Mutating a nanobody against a bacterial DNA helicase

The target was a bacterial DNA 5'-3' helicase, or possibly one domain of it: MKDIDPSLYKLPPQNIEAEQSILGSILLENGTINAVQEILNRDDFYSEAHRKIFSAIERMADKNEPVDLITLSSALKDQNLLDSIGGAAYLASLVDNVPTAANAANYAKIVKGKSVLRGLIHRMISQ

The starting binder was this nanobody, numbered sequentially rather than by an antibody scheme: EVQLVESGGGVVQPGGSLRLSCAASGFTFSDYWMEWVRQAPGKGPEWVSSISRKALAKLYADSVKGRFTISRDNSKNTLYLQMNSLRPEDTALYYCARGDFSSLLDGAFSYDYSSQGTLVTVSS

Co-folded model of the target and the binder:
Amino acid sequence: MKDIDPSLYKLPPQNIEAEQSILGSILLENGTINAVQEILNRDDFYSEAHRKIFSAIERMADKNEPVDLITLSSALKDQNLLDSIGGAAYLASLVDNVPTAANAANYAKIVKGKSVLRGLIHRMISQ
Amino acid sequence: EVQLVESGGGVVQPGGSLRLSCAASGFTFSDYWMEWVRQAPGKGPEWVSSISRKALAKLYADSVKGRFTISRDNSKNTLYLQMNSLRPEDTALYYCARGDFSSLLDGAFSYDYSSQGTLVTVSS
């Protein structure tokens, strides 16, 4: 029987920095979304703000629209979602915080792994 | 005290070039997106360009895309605007500012008028 670390059970499995790196990478280079979508979907993000941002990016990509700080901010504002995700300032921070050696596929695998663990924990608790 | 001092303006013929500088002090320059804003005679302020903290992202108004290049040197606390292929409609007083992203979407600008700006006049 494994001991449960009290600090661990306070928060579900997640990696917000990996989520931010994925979204920032797509903003810097839109083709990045193709590799990310092969690994995860919007529901694999832990942050609700990140789910909203990723969904907006996906909708724009489906329409062959370029995605940058201005166009994404405008799309989210038109849907009355911009304030709920932290405004254009939050989107700017995603760009600022992309690691220089970042590989979005590796971050997508981390986020997917956390999502799977959340699902396992949810099934264990519901029993 | 936050200080932003613009320089490099002047009188130039259409098709000419100028390089503007903005010396920053009184705050941690590298913590901020930086912007160029201009105000033509008798008109309201117009956003020109923005640059991210590490210069990974650069944004331009449609009116200047392909002609202007924003850059920064964080070791010198200095922001730059290289202006090429200048047109009479680029005539304006140019200011630098710390970034306010809400103004990009709704046109409401909040910037420090305490600086003098640098005047660019493009005339034939």
């Amino acid at each position: 029987m494994k001991d449960i670390d009290p600090s661990l059970y306070k928060l579900p499995p997640q990696n917000i920095e990996a989520e931010q790196s994925i979204l920032g990478s797509i903003l810097l280079e839109n083709g990045t979304i193709n590799a990310v979508q092969e690994i995860l979907n919007r529901d694999d993000f832990y942050s609700e703000a990140h789910r909203k941002i990723f969904s907006a990016i996906e909708r724009m990509a489906d329409k062959n629209e370029p995605v940058d700080l201005i166009t994404l901010s405008s799309a989210l504002k038109d849907q009355n979602l911009l304030d709920s995700i932290g405004g254009a300032a939050y989107l700017a921070s995603l760009v600022d915080n992309v690691p220089t050696a970042a590989n979005a596929a590796n971050y997508a695998k981390i986020v997917k792994g956390k999502s799977v663990l959340r699902g396992l924990i949810h099934r264990m608790i519901s029993q | 005290e936050v200080q932003l001092v613009e320089s490099g303006g002047g009188v130039v013929q259409p098709g000419g070039s100028l390089r503007l500088s903005c010396a920053a002090s009184g705050f941690t320059f590298s913590d901020y997106w930086m912007e160029w804003v201009r105000q033509a005679p008798g008109k309201g302020p117009e956003w020109v360009s923005s640059i991210s903290r590490k210069a990974l992202a650069k944004l331009y108004a449609d009116s200047v895309k392909g002609r202007f290049t924003i850059s920064r040197d964080n070791s010198k606390n200095t922001l730059y605007l290289q202006m090429n292929s200048l047109r009479p409609e680029d005539t304006a007083l140019y200011y630098c500012a710390r970034g306010d992203f809400s103004s990009l979407l709704d046109g409401a600008f909040s910037y420090d008028y305490s600086s003098q700006g640098t005047l660019v006049t493009v005339s034939s």

All structures and binding effects described here were predicted by computation, not measured in a laboratory.

Round 1 modeled Arg53Lys, Lys54His, Phe101Leu and Leu105Tyr in the binder, and together they appeared to impair binding. Neither the variant nor the starting design had a reliable pose on the target, so contacts could not explain why. The starting design remained the baseline, the best design so far.

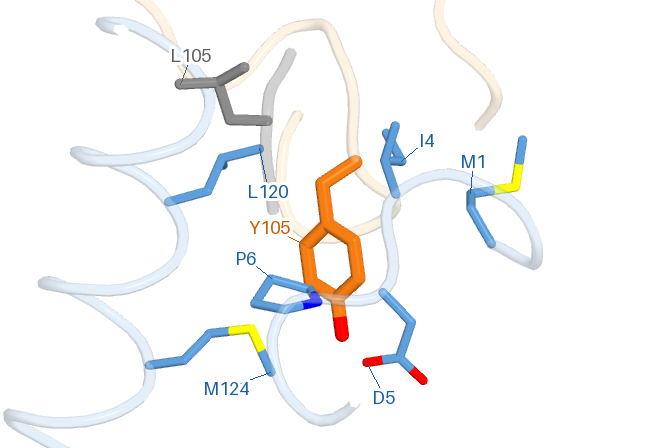
Leu105Tyr is shown near target Met1, Ile4, Pro6, Leu120 and Met124, with the old binder laid onto the new pose, the old side chain gray, the new one orange and target residues blue. Only one of the repeated predictions is pictured each time, with dashes for its possible hydrogen bonds; the description keeps to bonds found in a majority of the models.

In round 2, the Lys54His and Ala57Val variant made a predicted interaction that lost strength against the baseline. Its placement was again too uncertain to interpret, and both mutations were dropped.

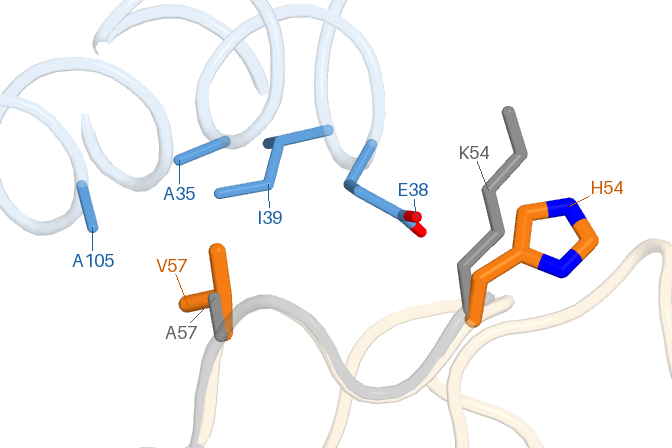
Ala57Val and Lys54His are shown near target Ala35, Glu38, Ile39 and Ala105, with the old binder laid onto the new pose.

Round 3 put Trp33Val and Arg53Lys on the binder, and predicted binding went down. One mutation removed a large aromatic ring and the other conserved a positive charge, but without a dependable pose neither could be tied to a contact. The baseline stood.

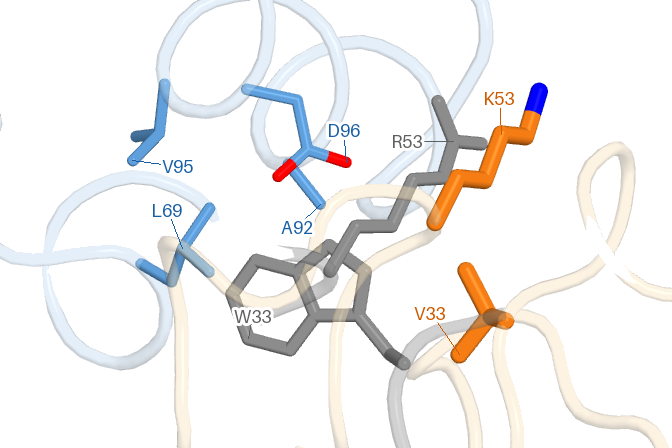
Trp33Val and Arg53Lys are shown with target Leu69, Ala92, Val95 and Asp96.

In round 4, Phe101Ile and Ser110Asp were predicted to make the nanobody a better binder. A well-defined pose emerged, in which binder Ile101 rested against Ala88 on a target helix, a natural pairing of nonpolar side chains. Binder Asp110 made no consistent contact, yet a residue can act indirectly through loop shape or charge, so neither mutation could take sole credit. Both entered the baseline.

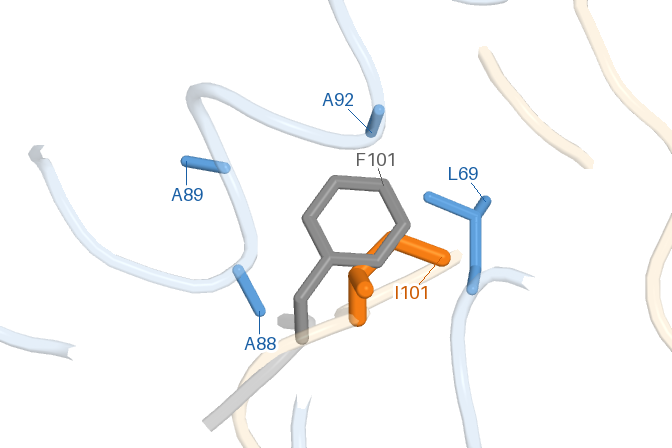
Phe101Ile is shown with target Leu69, Ala88, Ala89 and Ala92.

Round 5 combined Trp33His, Leu56Phe, Ala57Tyr and Ile101Thr, giving a large loss of predicted affinity. In the baseline, binder Trp33 lay against target Leu69, Ala92 and Asp96 and hydrogen-bonded to that aspartate. Binder Leu56 met target Leu28, binder Ala57 grazed target Leu28 and Val95, and binder Ile101 met target Ala88. The variant had no reliable pose and was discarded. Lost nonpolar surface at positions 33 and 101, or crowding at 56 and 57, may have been responsible.

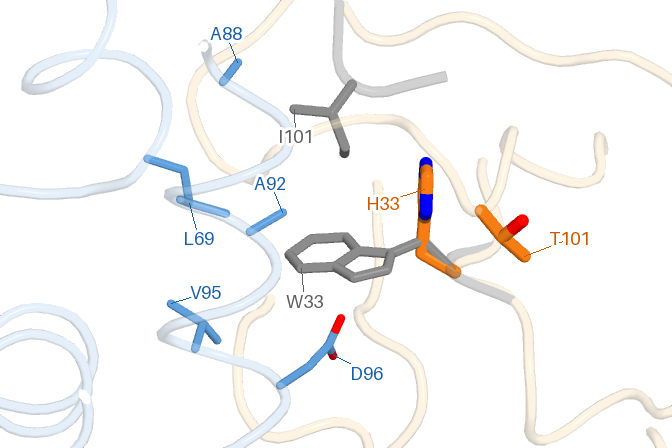
Trp33His and Ile101Thr are laid onto the earlier pose beside target Leu69, Ala88, Ala92, Val95 and Asp96.

Round 6 modeled Leu56Trp and Leu59Ile, which appeared to impair binding severely. Binder Leu56 had contacted target Leu28, and binder Leu59 had contacted target Leu69 and Ile70, but the variant could not be placed with confidence. Both replacements were hydrophobic, suggesting a problem of shape: tryptophan is much larger than leucine, and isoleucine branches closer to the backbone. Neither was kept.

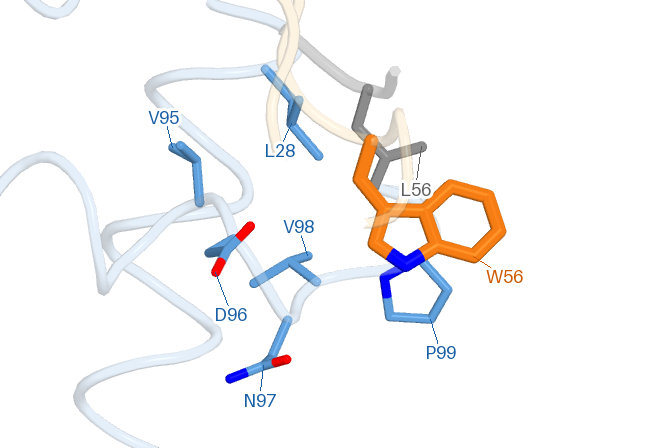
Leu56Trp is shown with target Leu28, Val95, Asp96 and Val98.

In round 7, the Trp33Phe and Leu56Gly variant made a far weaker predicted interaction than the baseline. Its pose became uncertain, and it was set aside. Phenylalanine kept an aromatic ring but lacked the ring NH that lets tryptophan donate a hydrogen bond to target Asp96, while glycine left no side chain to meet target Leu28. Either loss could have mattered.

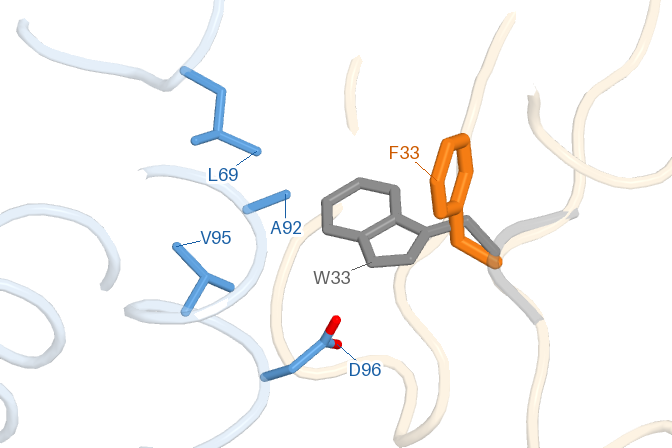
Trp33Phe is laid onto the earlier pose beside target Leu69, Ala92, Val95 and Asp96.

Round 8 put Trp33Arg and Ala57Glu on the binder, and predicted binding fell sharply. Arginine might have seemed a good partner for target Asp96, but no dependable pose remained. It was probably a poor substitute for a broad ring lying over target Leu69 and Ala92, and glutamate may have brought an unwelcome charge near target Leu28 and Val95. The baseline was unchanged.

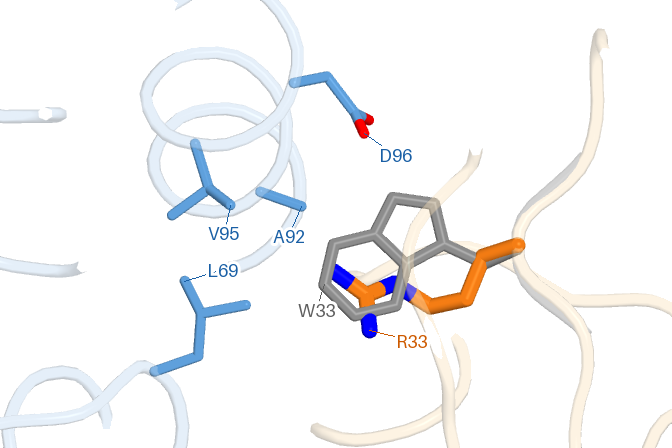
Trp33Arg is laid onto the earlier pose beside target Leu69, Ala92, Val95 and Asp96.

In round 9, Ile101Phe and Leu105Phe were predicted to yield a better binder than the baseline. Both sat in the nanobody's third binding loop. Where Ile101 had reached only target Ala88, the restored Phe101 also reached target Leu69, Ile70, Ser73 and Ala92. Binder Leu105 had met target Ile70, Ser73 and Ala88, whereas Phe105 met target Ser73, Ser74, Lys77, Leu82 and Ala88.

Nearby, binder Ser102 gained contact with target Ala89, and binder Asp106 lost its salt bridge to target Lys77. The wider coverage of the helical surface by the rings plausibly outweighed that loss, and both mutations were carried forward.

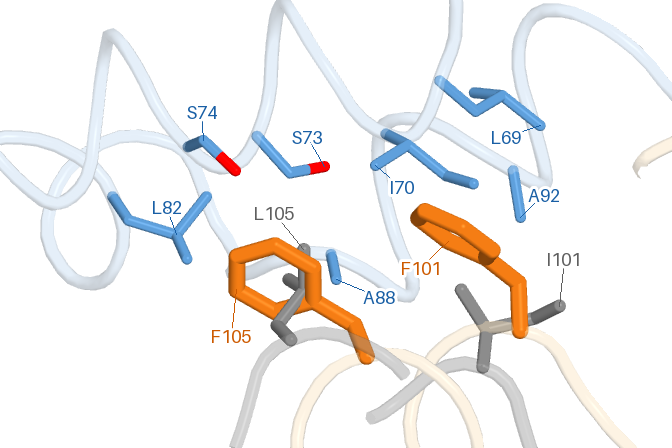
Leu105Phe and Ile101Phe are shown with target Leu69, Ile70, Ser73, Ser74, Leu82, Ala88 and Ala92.

Round 10 combined Tyr32Asn, Arg53Lys, Lys58Thr and Ala108Asn, giving a gain in predicted affinity. Binder Lys53 preserved the packing and salt bridge that arginine had made with target Asp96, while the other mutated positions had no persistent contact before or after. Elsewhere, binder Leu59 gained packing against target Asp68 and Leu69, as did binder Ser102 against target Ala88. Binder Phe101 and Phe105 lost packing against target Ser73 and Lys77, respectively. These shifts did not single out a cause, and all four mutations joined the baseline.

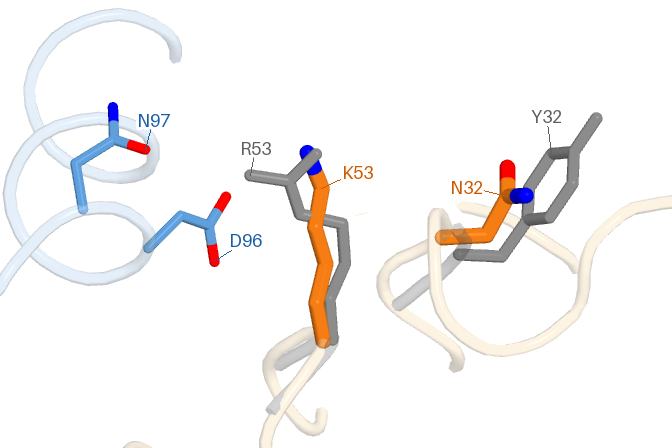
Arg53Lys and Tyr32Asn are shown with target Asp96 and Asn97.

Round 11 modeled Leu59Arg and Asp100Asn, which appeared to weaken binding greatly. Binder Leu59 had rested on target Asp68, Leu69 and Ile70, while binder Asp100 only brushed target Ala92. The variant lacked a reliable pose and was rejected. Despite the nearby target aspartate, arginine may have been ill suited to a largely hydrophobic patch, although its effect was not isolated.

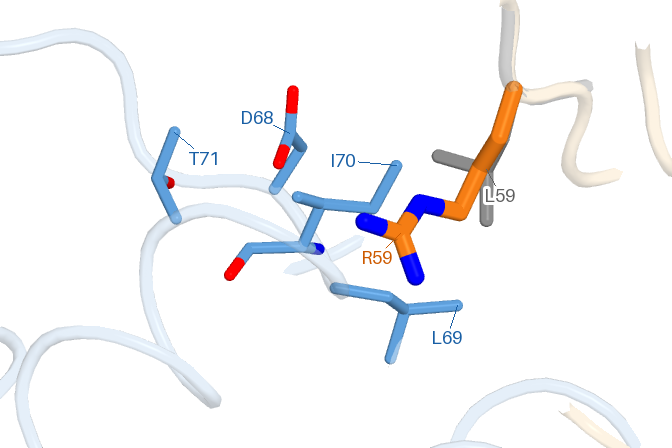
Leu59Arg is laid onto the earlier pose beside target Asp68, Leu69, Ile70 and Thr71.

In round 12, the variant with Ser52Arg, Leu56Trp, Phe101Met and Phe105Tyr lost much predicted strength against the baseline. Binder Ser52 had skimmed target Val95 and Asp96, and binder Leu56 had met target Leu28. Binder Phe101 had covered target Leu69, Ala88 and Ala92, while binder Phe105 had covered target Ile70, Ser73, Ser74, Leu82 and Ala88, with a backbone hydrogen bond to target Lys77. With so much changed and no trustworthy pose, the loss could not be assigned to any one mutation, and none was kept.

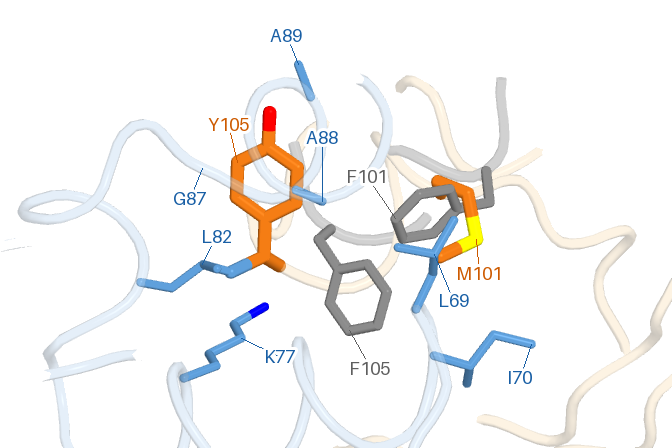
Phe105Tyr and Phe101Met are shown with target Leu69, Ile70, Lys77, Leu82 and Ala88.

Round 13 put Phe101Ile and Ser102Thr on the binder, and predicted binding dropped steeply. Ile101 still touched target Leu69, Ala88 and Ala92, but Thr102 lost serine's contacts with target Ala88 and Ala89. Threonine's extra methyl group may not have fitted so close to the helix, or isoleucine may have filled the space less fully than a ring, since touching the same residues does not guarantee an equal fit. The baseline stood.

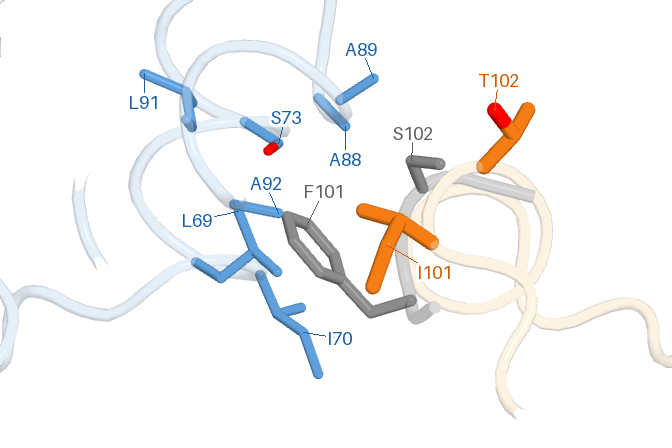
Phe101Ile and Ser102Thr are shown with target Leu69, Ile70, Ala88, Ala89 and Ala92.

In round 14, Lys53Arg and Thr58Lys, which reversed part of round 10, were predicted to leave the nanobody a poorer binder. Arg53 retained the packing and salt bridge with target Asp96, and binder position 58 still had no steady partner. The only contact lost was between binder Leu59 and target Asp68, which offered little explanation. Lys53 and Thr58 stayed in the baseline.

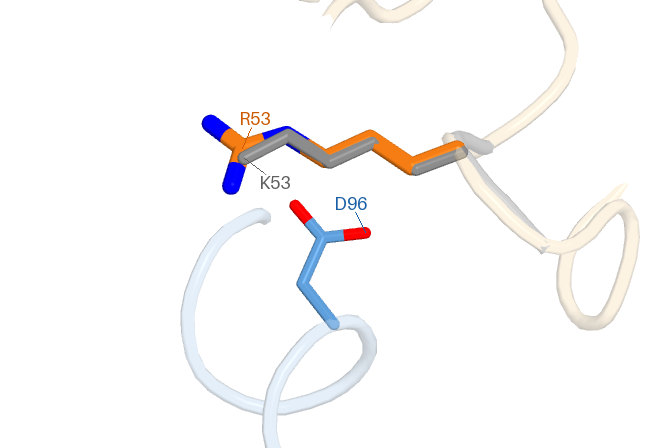
Lys53Arg is shown with target Asp96.

Round 15 paired Phe101Leu with Phe105Tyr, giving a large loss of predicted affinity. The binder's phenylalanines had spanned target residues including Leu69, Ile70, Leu82, Ala88 and Ala92, whereas the variant had no well-defined pose. Leucine offered less surface, and tyrosine's hydroxyl may have been costly to bury. Both mutations were dropped.

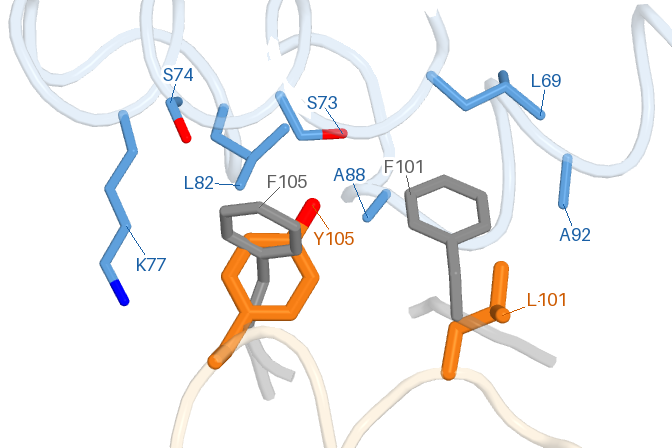
Phe105Tyr and Phe101Leu are laid onto the earlier pose beside target Leu69, Ser73, Ser74, Lys77, Leu82, Ala88 and Ala92.

Round 16 modeled Leu104Trp and Phe109Asn, and they appeared to enhance binding. Binder Leu104 had only grazed target Ile70, but the larger Trp104 packed against it. Binder position 109 had no consistent contact in either form. Binder Phe105 traded its backbone hydrogen bond to target Lys77 for packing against that residue and lost contact with target Ile70, while binder Leu59 lost target Asp68. Tryptophan's fit was a plausible source of the gain, though it was never tested alone. Both mutations were kept.

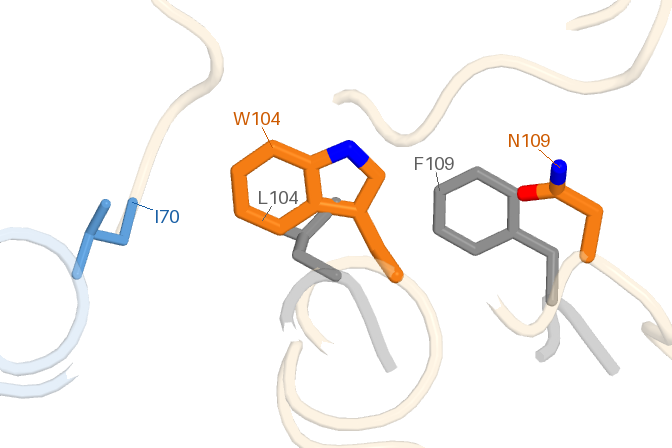
Leu104Trp and Phe109Asn are shown with target Ile70.

The round 16 design was the best overall, with a confidently modeled interface and far better predicted binding than the start. It carried Tyr32Asn, Arg53Lys, Lys58Thr, Leu104Trp, Leu105Phe, Ala108Asn, Phe109Asn and Ser110Asp: EVQLVESGGGVVQPGGSLRLSCAASGFTFSDNWMEWVRQAPGKGPEWVSSISKKALATLYADSVKGRFTISRDNSKNTLYLQMNSLRPEDTALYYCARGDFSSWFDGNNDYDYSSQGTLVTVSS

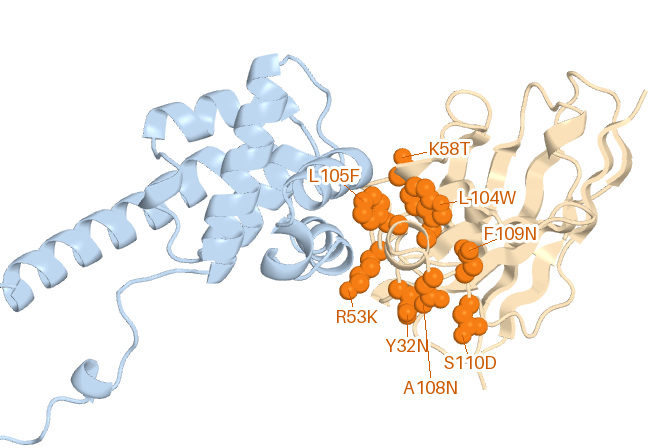
The whole final complex is shown with the target pale blue, the binder pale orange and the side chains that differ from the start as orange spheres.

Against this target, the predictions favored broad hydrophobic coverage of a helical surface. Binder Phe101 covered target Leu69, Ile70, Ala88 and Ala92, and binder Phe105 extended to target Ser73, Ser74, Lys77 and Leu82. Binder Trp47, Leu59 and Trp104 gathered around target Ile70, binder Leu56 met target Leu28, and the binder's smaller Asp100 and Ser102 lay against target alanines. Target Asp96 was the polar anchor, taking a salt bridge from binder Lys53 and a hydrogen bond from binder Trp33, whose ring also covered the neighboring nonpolar residues.

The predictions disfavored variants that replaced binder Trp33, resized Leu56, put charge or different branching at position 59, enlarged Ser102, or exchanged the paired phenylalanines for a nonaromatic residue at 101 and tyrosine at 105. Because every round changed several residues, these preferences were inferred from combinations rather than established one position at a time.